User: Which surface of the target does this minibinder cover? The target is CcmA, the heme-transporting ATPase of cytochrome c biogenesis, from Burkholderiaceae.

Target sequence: MIAVNLLNSFYYLVTLILNDAAMLNTLCLQSVSCIRGGKTLFSNLNLKIKSGTILRISGDNGSGKSSLLRILCGLLAPQSGEVIWGDQAINKDRDQFHSELIYLGHIPALKADFTALENLISLALLGGQVITAKEALQALTTAGLADQAHRVVRTLSQGQKQRIALARLRLPQPKPLWILDEPFNALDQKSNQLLQSLLVEHVQHDGIVALSSHQTLSMYDDPQVVRLEL

Starting binder: LRRYMRGEPKSLEEAYARMAGIARDALRIVRSSSAYEARYRRASPEERRELERKKARANRILRAMLEEVERRLAEERRKN

Here is the predicted structure of the unmutated complex.
């Protein structure tokens, strides 16, 4: 009892100190509502997550998980409310906000006629990162795709395609905010575990992750995972 | 930091051990925060001086907190 209170008070004090010194990023939703096709998916949603947090978005299919992820990354305007990154609404400087995040949608946006290497370079460039072929190859190699780097994406399995899209998370100078829609789809058990470890490591280094997944994952037992049910 | 808050500590020794971990991780954050670096990069010279002052203050306070927690931990470990 006394040990619990002492630990809780210490933790709270440390977070206040870090926040005062501008050491933590914050992603906030203020009274956010979303309507699609005349149907309200969620309303008056308030949320504040800080550096070192994995936000797990849960809900039935059709509950608005993908819409919420798109709102968080600025790809979908909410019906009402605001998204705040750090101390600014994201609409105030969208280019700055975009430069601090990686968004990976439900389906990999790969060009079927490009090689894995060409796709990774293209995806990085669209996200504002200019990378060399050597850097791209290294990221693909770490993702277990060294032998497929020069193959046209049309010839690859869905698991291989998913790992190409996820290789963006392994590029140099990682962005602090990762917004991932169903990132574990089509991954075998080994790739799944490697991704879970990468996400945990990212938040241990002040990152923020927001994701949705259908799967029961061992990382959900980690105290840095916070659940939002839609 | 939140990894140290999983479950209730079973003793004061465990609580102090977790608090030391929290303080050490916080000091690492002060040293290498991406949030701080991003804000520093876009800040004016006056804003940078204030950021530096607050960073130095955070470092001093967190080091003092760590030293005290480590002292308390050592005392708990010596009890029978």

Reply: It covers the greasy face of the target's N-terminal helix, including L7, F10, Y11, V14 and I17, and the following loop around M23. The structures and every shift in binding discussed here come from computation, not measurement.

User: Summarise what the binder changes E8Q+M19I+I22L do to binding.

Reply: Predicted binding is unaltered. Binder Q8 still meets target V4, and I19 keeps target L6, L7 and F10. Binder L22 retains target Y11 but loses F10 and V14, apparently at little cost. The start remains the working design.

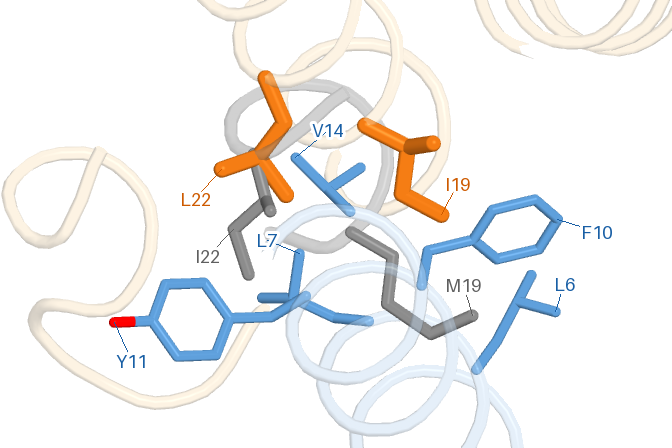
M19I and I22L beside target L7, F10 and Y11, with old side chains gray, new ones orange and target residues blue. Here and below, any dashes link polar atoms that lie close in one sampled model; the text goes by what most predictions agree on, which may be fewer bonds.

User: Does R2W+I29E+I61W make the binder stick better?

Reply: No, predicted binding is worse. Binder W2 trades a hydrogen bond to target P223 for one to D222, and W61 still touches target I17. Binder E29 gives up packing on target L18 and sets a negative charge beside target D206, a plausible repulsion.

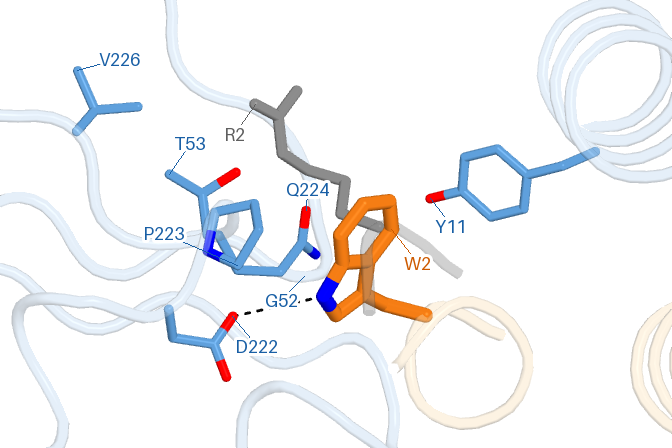
R2W near target Y11, D222, P223 and Q224.

User: Does E8M+R28Y+A58M hold on as well as before?

Reply: No, it is expected to hold less well. Binder M8 keeps target V4, Y28 meets target H205, and M58 reaches target I17, L18, A21 and M23. However, binder V30, Y36 and I61 lose contacts, so the added bulk may displace its neighbours.

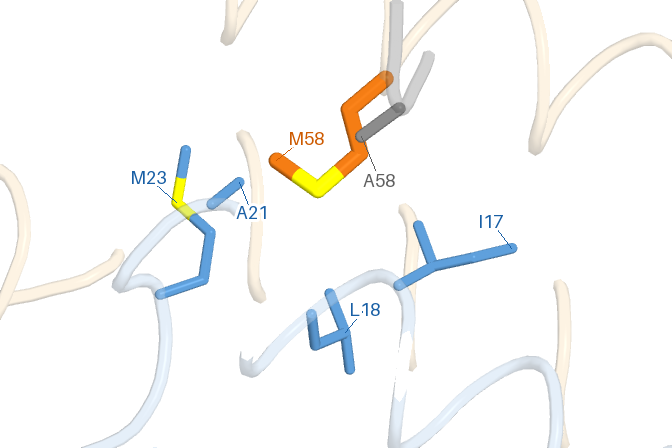
A58M among target I17, L18, A21 and M23.

User: What is the consequence of R3F+R6F+S33L?

Reply: Greatly reduced binding is predicted, with no reliable placement on the target. Both binder arginines only graze the target, whereas binder S33 hydrogen-bonds to the backbone of target M23. Leucine has no hydroxyl to do that, which may contribute.

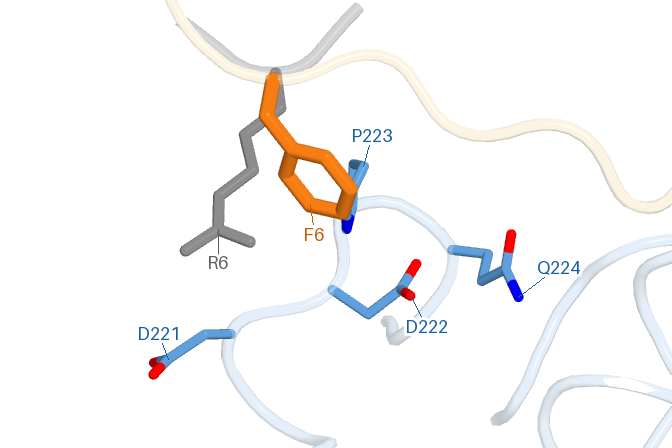
R6F near target D222 and P223, overlaid on the earlier design's pose.

User: Does L12D+R39Q improve the grip?

Reply: No, modelled binding stays roughly where it is. Binder D12, replacing a leucine against target A3, hydrogen-bonds to the backbone of target I2, A3 and V4, as suits an acid at a helix's start. Binder Q39 forfeits the salt bridge to target D87, so gain and loss may cancel.

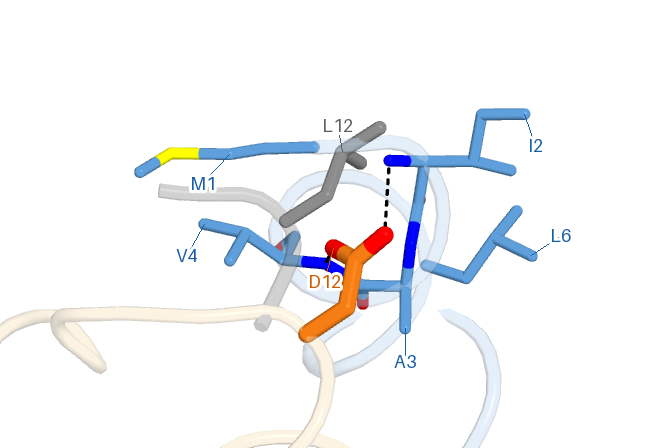
L12D beside target I2, A3 and V4.

User: Does S32T+A35Q still hold onto the target?

Reply: Yes, and it is predicted to hold better. Binder position 32 has no lasting contact either way. Binder A35 simply rests on target L24 and N25, while Q35's amide can hydrogen-bond, and a bond to N25 appears. Binder S34 also gains one to target E100. These polar links may explain the gain, and this mutant becomes the working design.

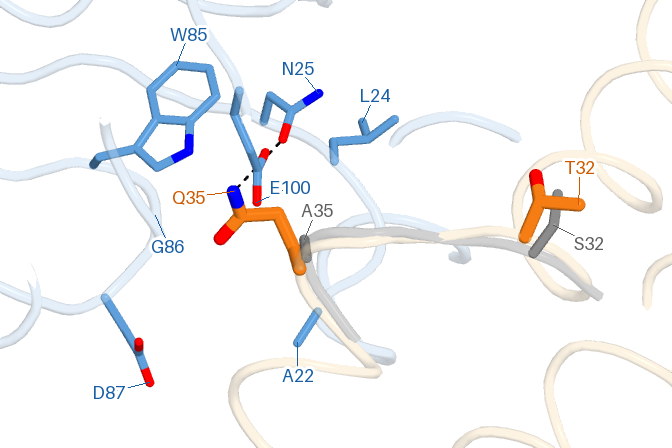
A35Q and S32T near target L24, N25 and E100, with the old binder overlaid on the new pose.

User: Summarise the effect of L1M+K10S.

Reply: Predicted binding is enhanced. Binder M1 keeps L1's contact with target Y11 and backbone bond to D206, and its flexible side chain also reaches the greasy V14 and L18. That may help, as may binder R2's new backbone bond to target D206. Binder position 10 stays clear of the target. Both changes join the working design.

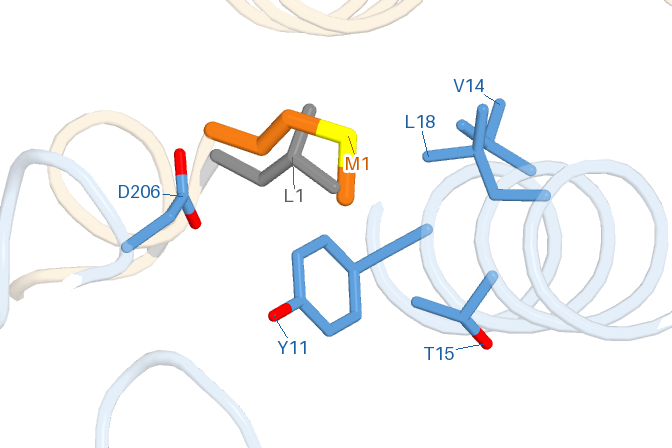
L1M beside target Y11, V14, L18 and D206.

User: Does Y16K+S34R stick better?

Reply: No, predicted binding is far worse. Binder K16 largely abandons target L6, which the tyrosine covers. Binder R34 swaps the bond to target E100 for contacts around P176, H202, H205 and D206, while binder M1 and R2 lose their bonds to D206. Either lost packing or rearrangement could be responsible.

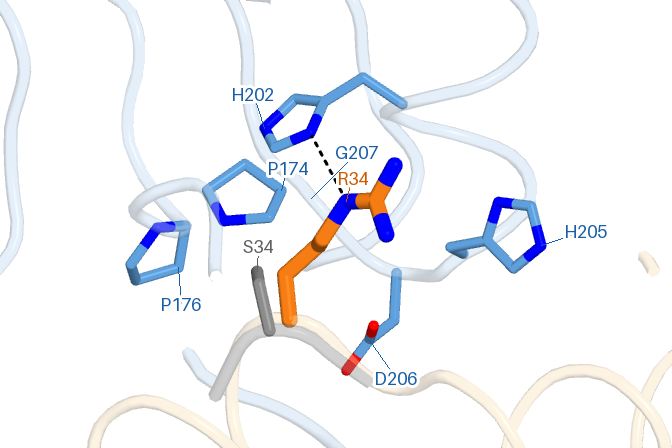
S34R near target P176, H202, H205 and D206, with the old binder overlaid on the new pose.

User: Does M5L+A23P+R42K hold on as well?

Reply: No, it is predicted to hold far less well, and no dependable complex emerges. In the working design, binder M5 lies on target L7, N8 and Y11, A23 on target F10, and R42 pairs with target D87. Leucine and lysine are conservative replacements, so the helix-breaking proline is the main suspect.

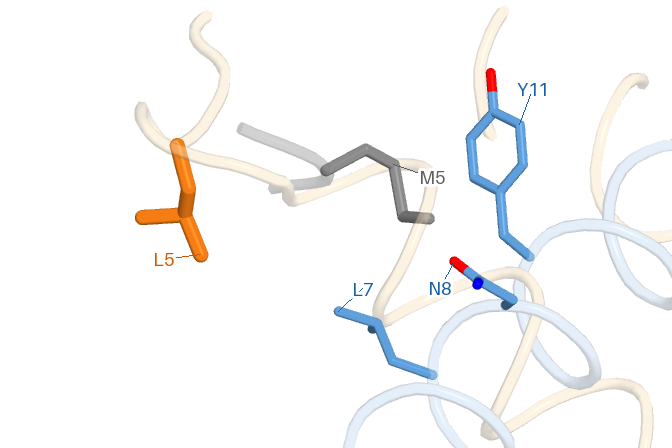
M5L beside target L7, N8 and Y11, overlaid on the earlier design's pose.

User: What does E8A+L12M do?

Reply: Computed binding is essentially unchanged. Binder A8 nearly loses target V4, while M12 replaces leucine against target A3. This end of the interface seems tolerant.

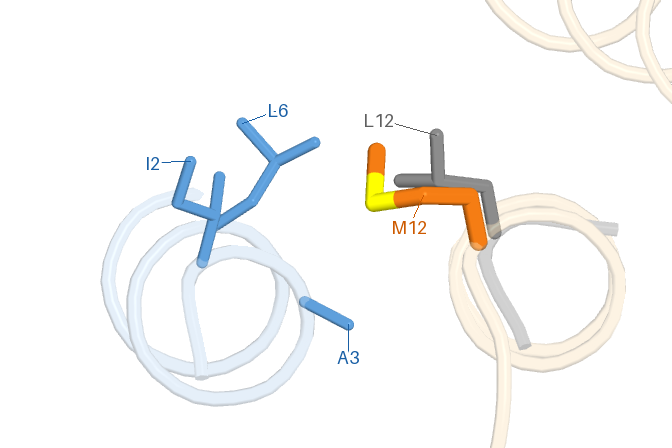
L12M near target I2, A3 and L6.

User: Does R2E+Y4W+S33A strengthen binding?

Reply: No, predicted binding falls sharply. Binder E2 loses the arginine's contacts with target Q204, D206 and Q224, perhaps because an acid suits this acidic neighbourhood poorly. Binder W4, like the tyrosine, only brushes target L7. Binder A33 still touches target M23 but loses the hydrogen bond, another possible cost.

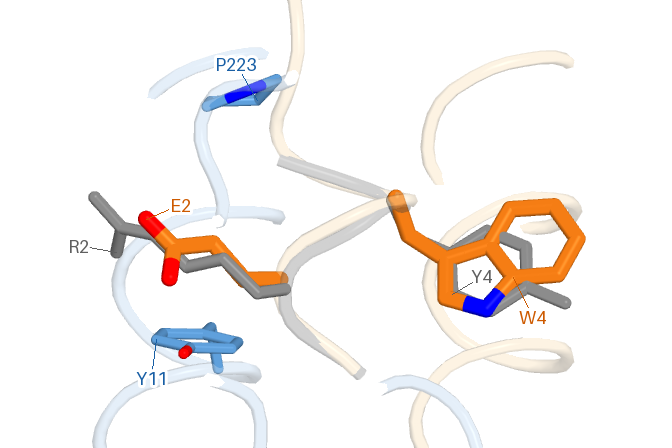
R2E and Y4W near target Y11 and P223, with the old binder overlaid on the new pose.

User: Does M1L+I29T+S34V keep its hold?

Reply: Yes, and the predicted hold is better. Binder T29 keeps isoleucine's packing on target L18 and M23 and adds a hydrogen bond to D206. Binder V34 gives up target E100 to settle on P176 and H205, bonding backbone to backbone with H205. These gains appear to outweigh binder L1 retreating to target Y11 alone and R2 losing contacts. This becomes the working design.

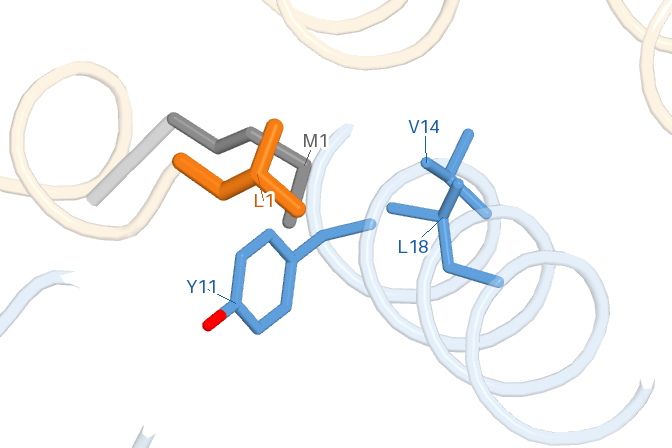
M1L beside target Y11, V14 and L18, with the old binder overlaid on the new pose.

User: Summarise the outcome for Y40F+R49E.

Reply: Binding is predicted to be unaltered. Neither binder position makes a stable target contact before or after, which probably explains it.

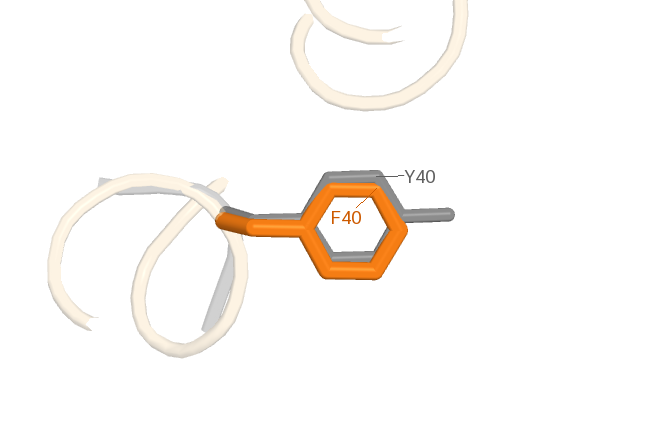
Y40F, with no target residue close enough to draw.

User: Does E37G+A74E make it stick better?

Reply: No, expected binding stays about level. Both binder positions remain off the interface, and a new contact between binder R42 and target E100 brings no evident benefit.

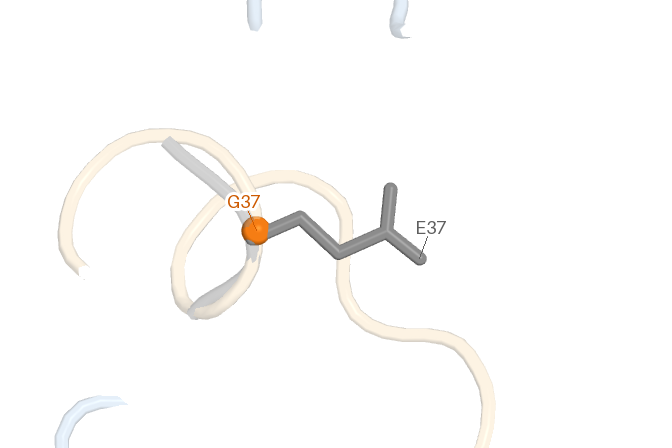
E37G, with no target residue near enough to show.

User: Does Y16V+S33W+Q35Y hold on as well?

Reply: No, predicted binding is much weaker, and the binder cannot be placed with confidence. The changes disturb binder Y16's packing on target L6, S33's bond to target M23, and Q35's bond to the backbone of target D206. Large rings may not fit against the target's M23 loop.

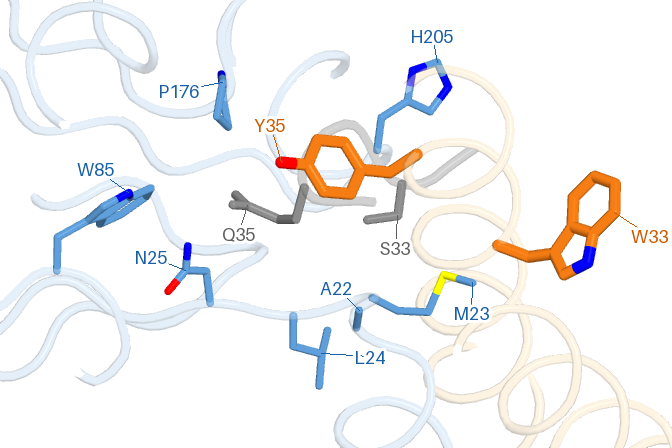
Q35Y and S33W near target M23, L24 and N25, overlaid on the earlier design's pose.

User: What is the result of A38R+R42E?

Reply: A large drop in binding is predicted. Binder R38 leaves alanine's spot on target P176 for E100. Binder E42 hydrogen-bonds to target Q96, but replaces a salt bridge to E100 with like charges, probably a penalty. Binder V34 and Q35 also lose some packing.

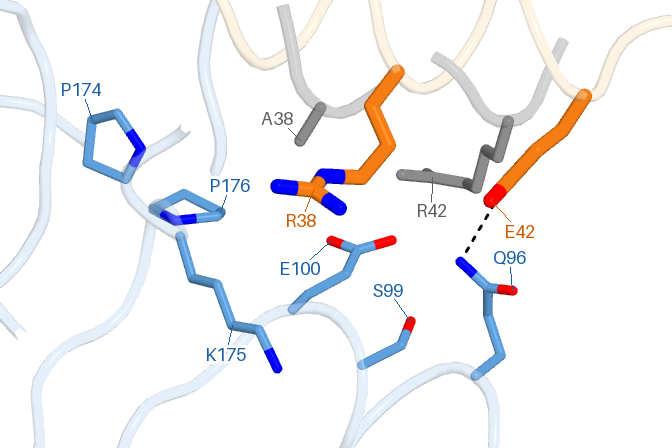
A38R and R42E near target Q96, E100 and P176.

User: Does S33Y+A58D improve binding?

Reply: No, predicted binding is far worse, with no trustworthy pose. Tyrosine may be too large to reproduce binder S33's bond to target M23. Binder D58 would put a charge near the greasy target I17 and A21, which alanine just skims, so either change could be at fault.

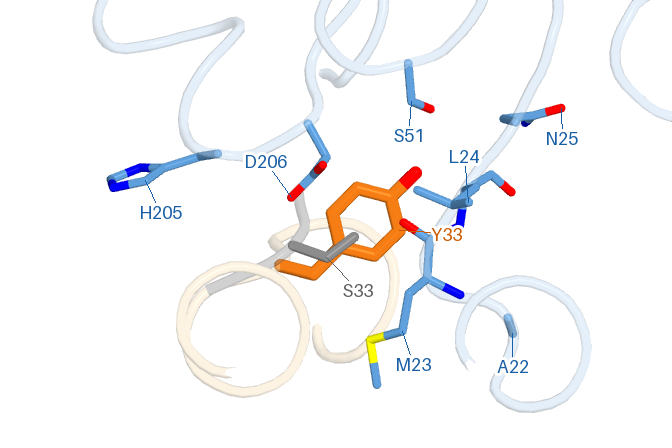
S33Y near target M23, H205 and D206, overlaid on the earlier design's pose.

User: Which design comes out best, and what does this target want?

Reply: The best carries K10S+I29T+S32T+S34V+A35Q and is predicted to bind far better than the start.

Its sequence: LRRYMRGEPSSLEEAYARMAGIARDALRTVRTSVQYEARYRRASPEERRELERKKARANRILRAMLEEVERRLAEERRKN

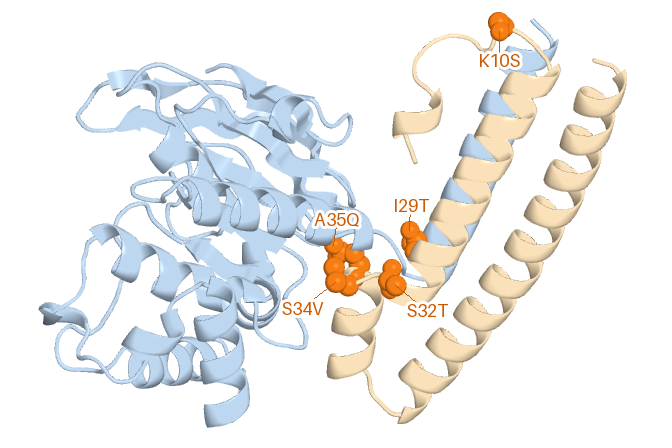
The final complex, target pale blue and binder pale orange, with side chains that differ from the start as orange spheres.

The predictions favor hydrophobic side chains at binder 5, 16, 19, 22, 23, 62 and 65, covering the target helix from L6 to I17. Around target M23, H205 and D206, they favor compact residues and hydrogen bonds: binder T29, S33, V34 and Q35. Binder A38 suits target P176, and a positive R42 complements target E100. Binder 8 and 12, and outlying positions such as 40, 49 and 74, look tolerant.

They disfavor acids at binder 2, 29 and 42, proline at 23, and bulk or charge at 58. Every mutant replacing binder S33 is predicted to bind far worse, so keeping it looks prudent. Changes always come in groups here, however, so each single-position preference remains an inference.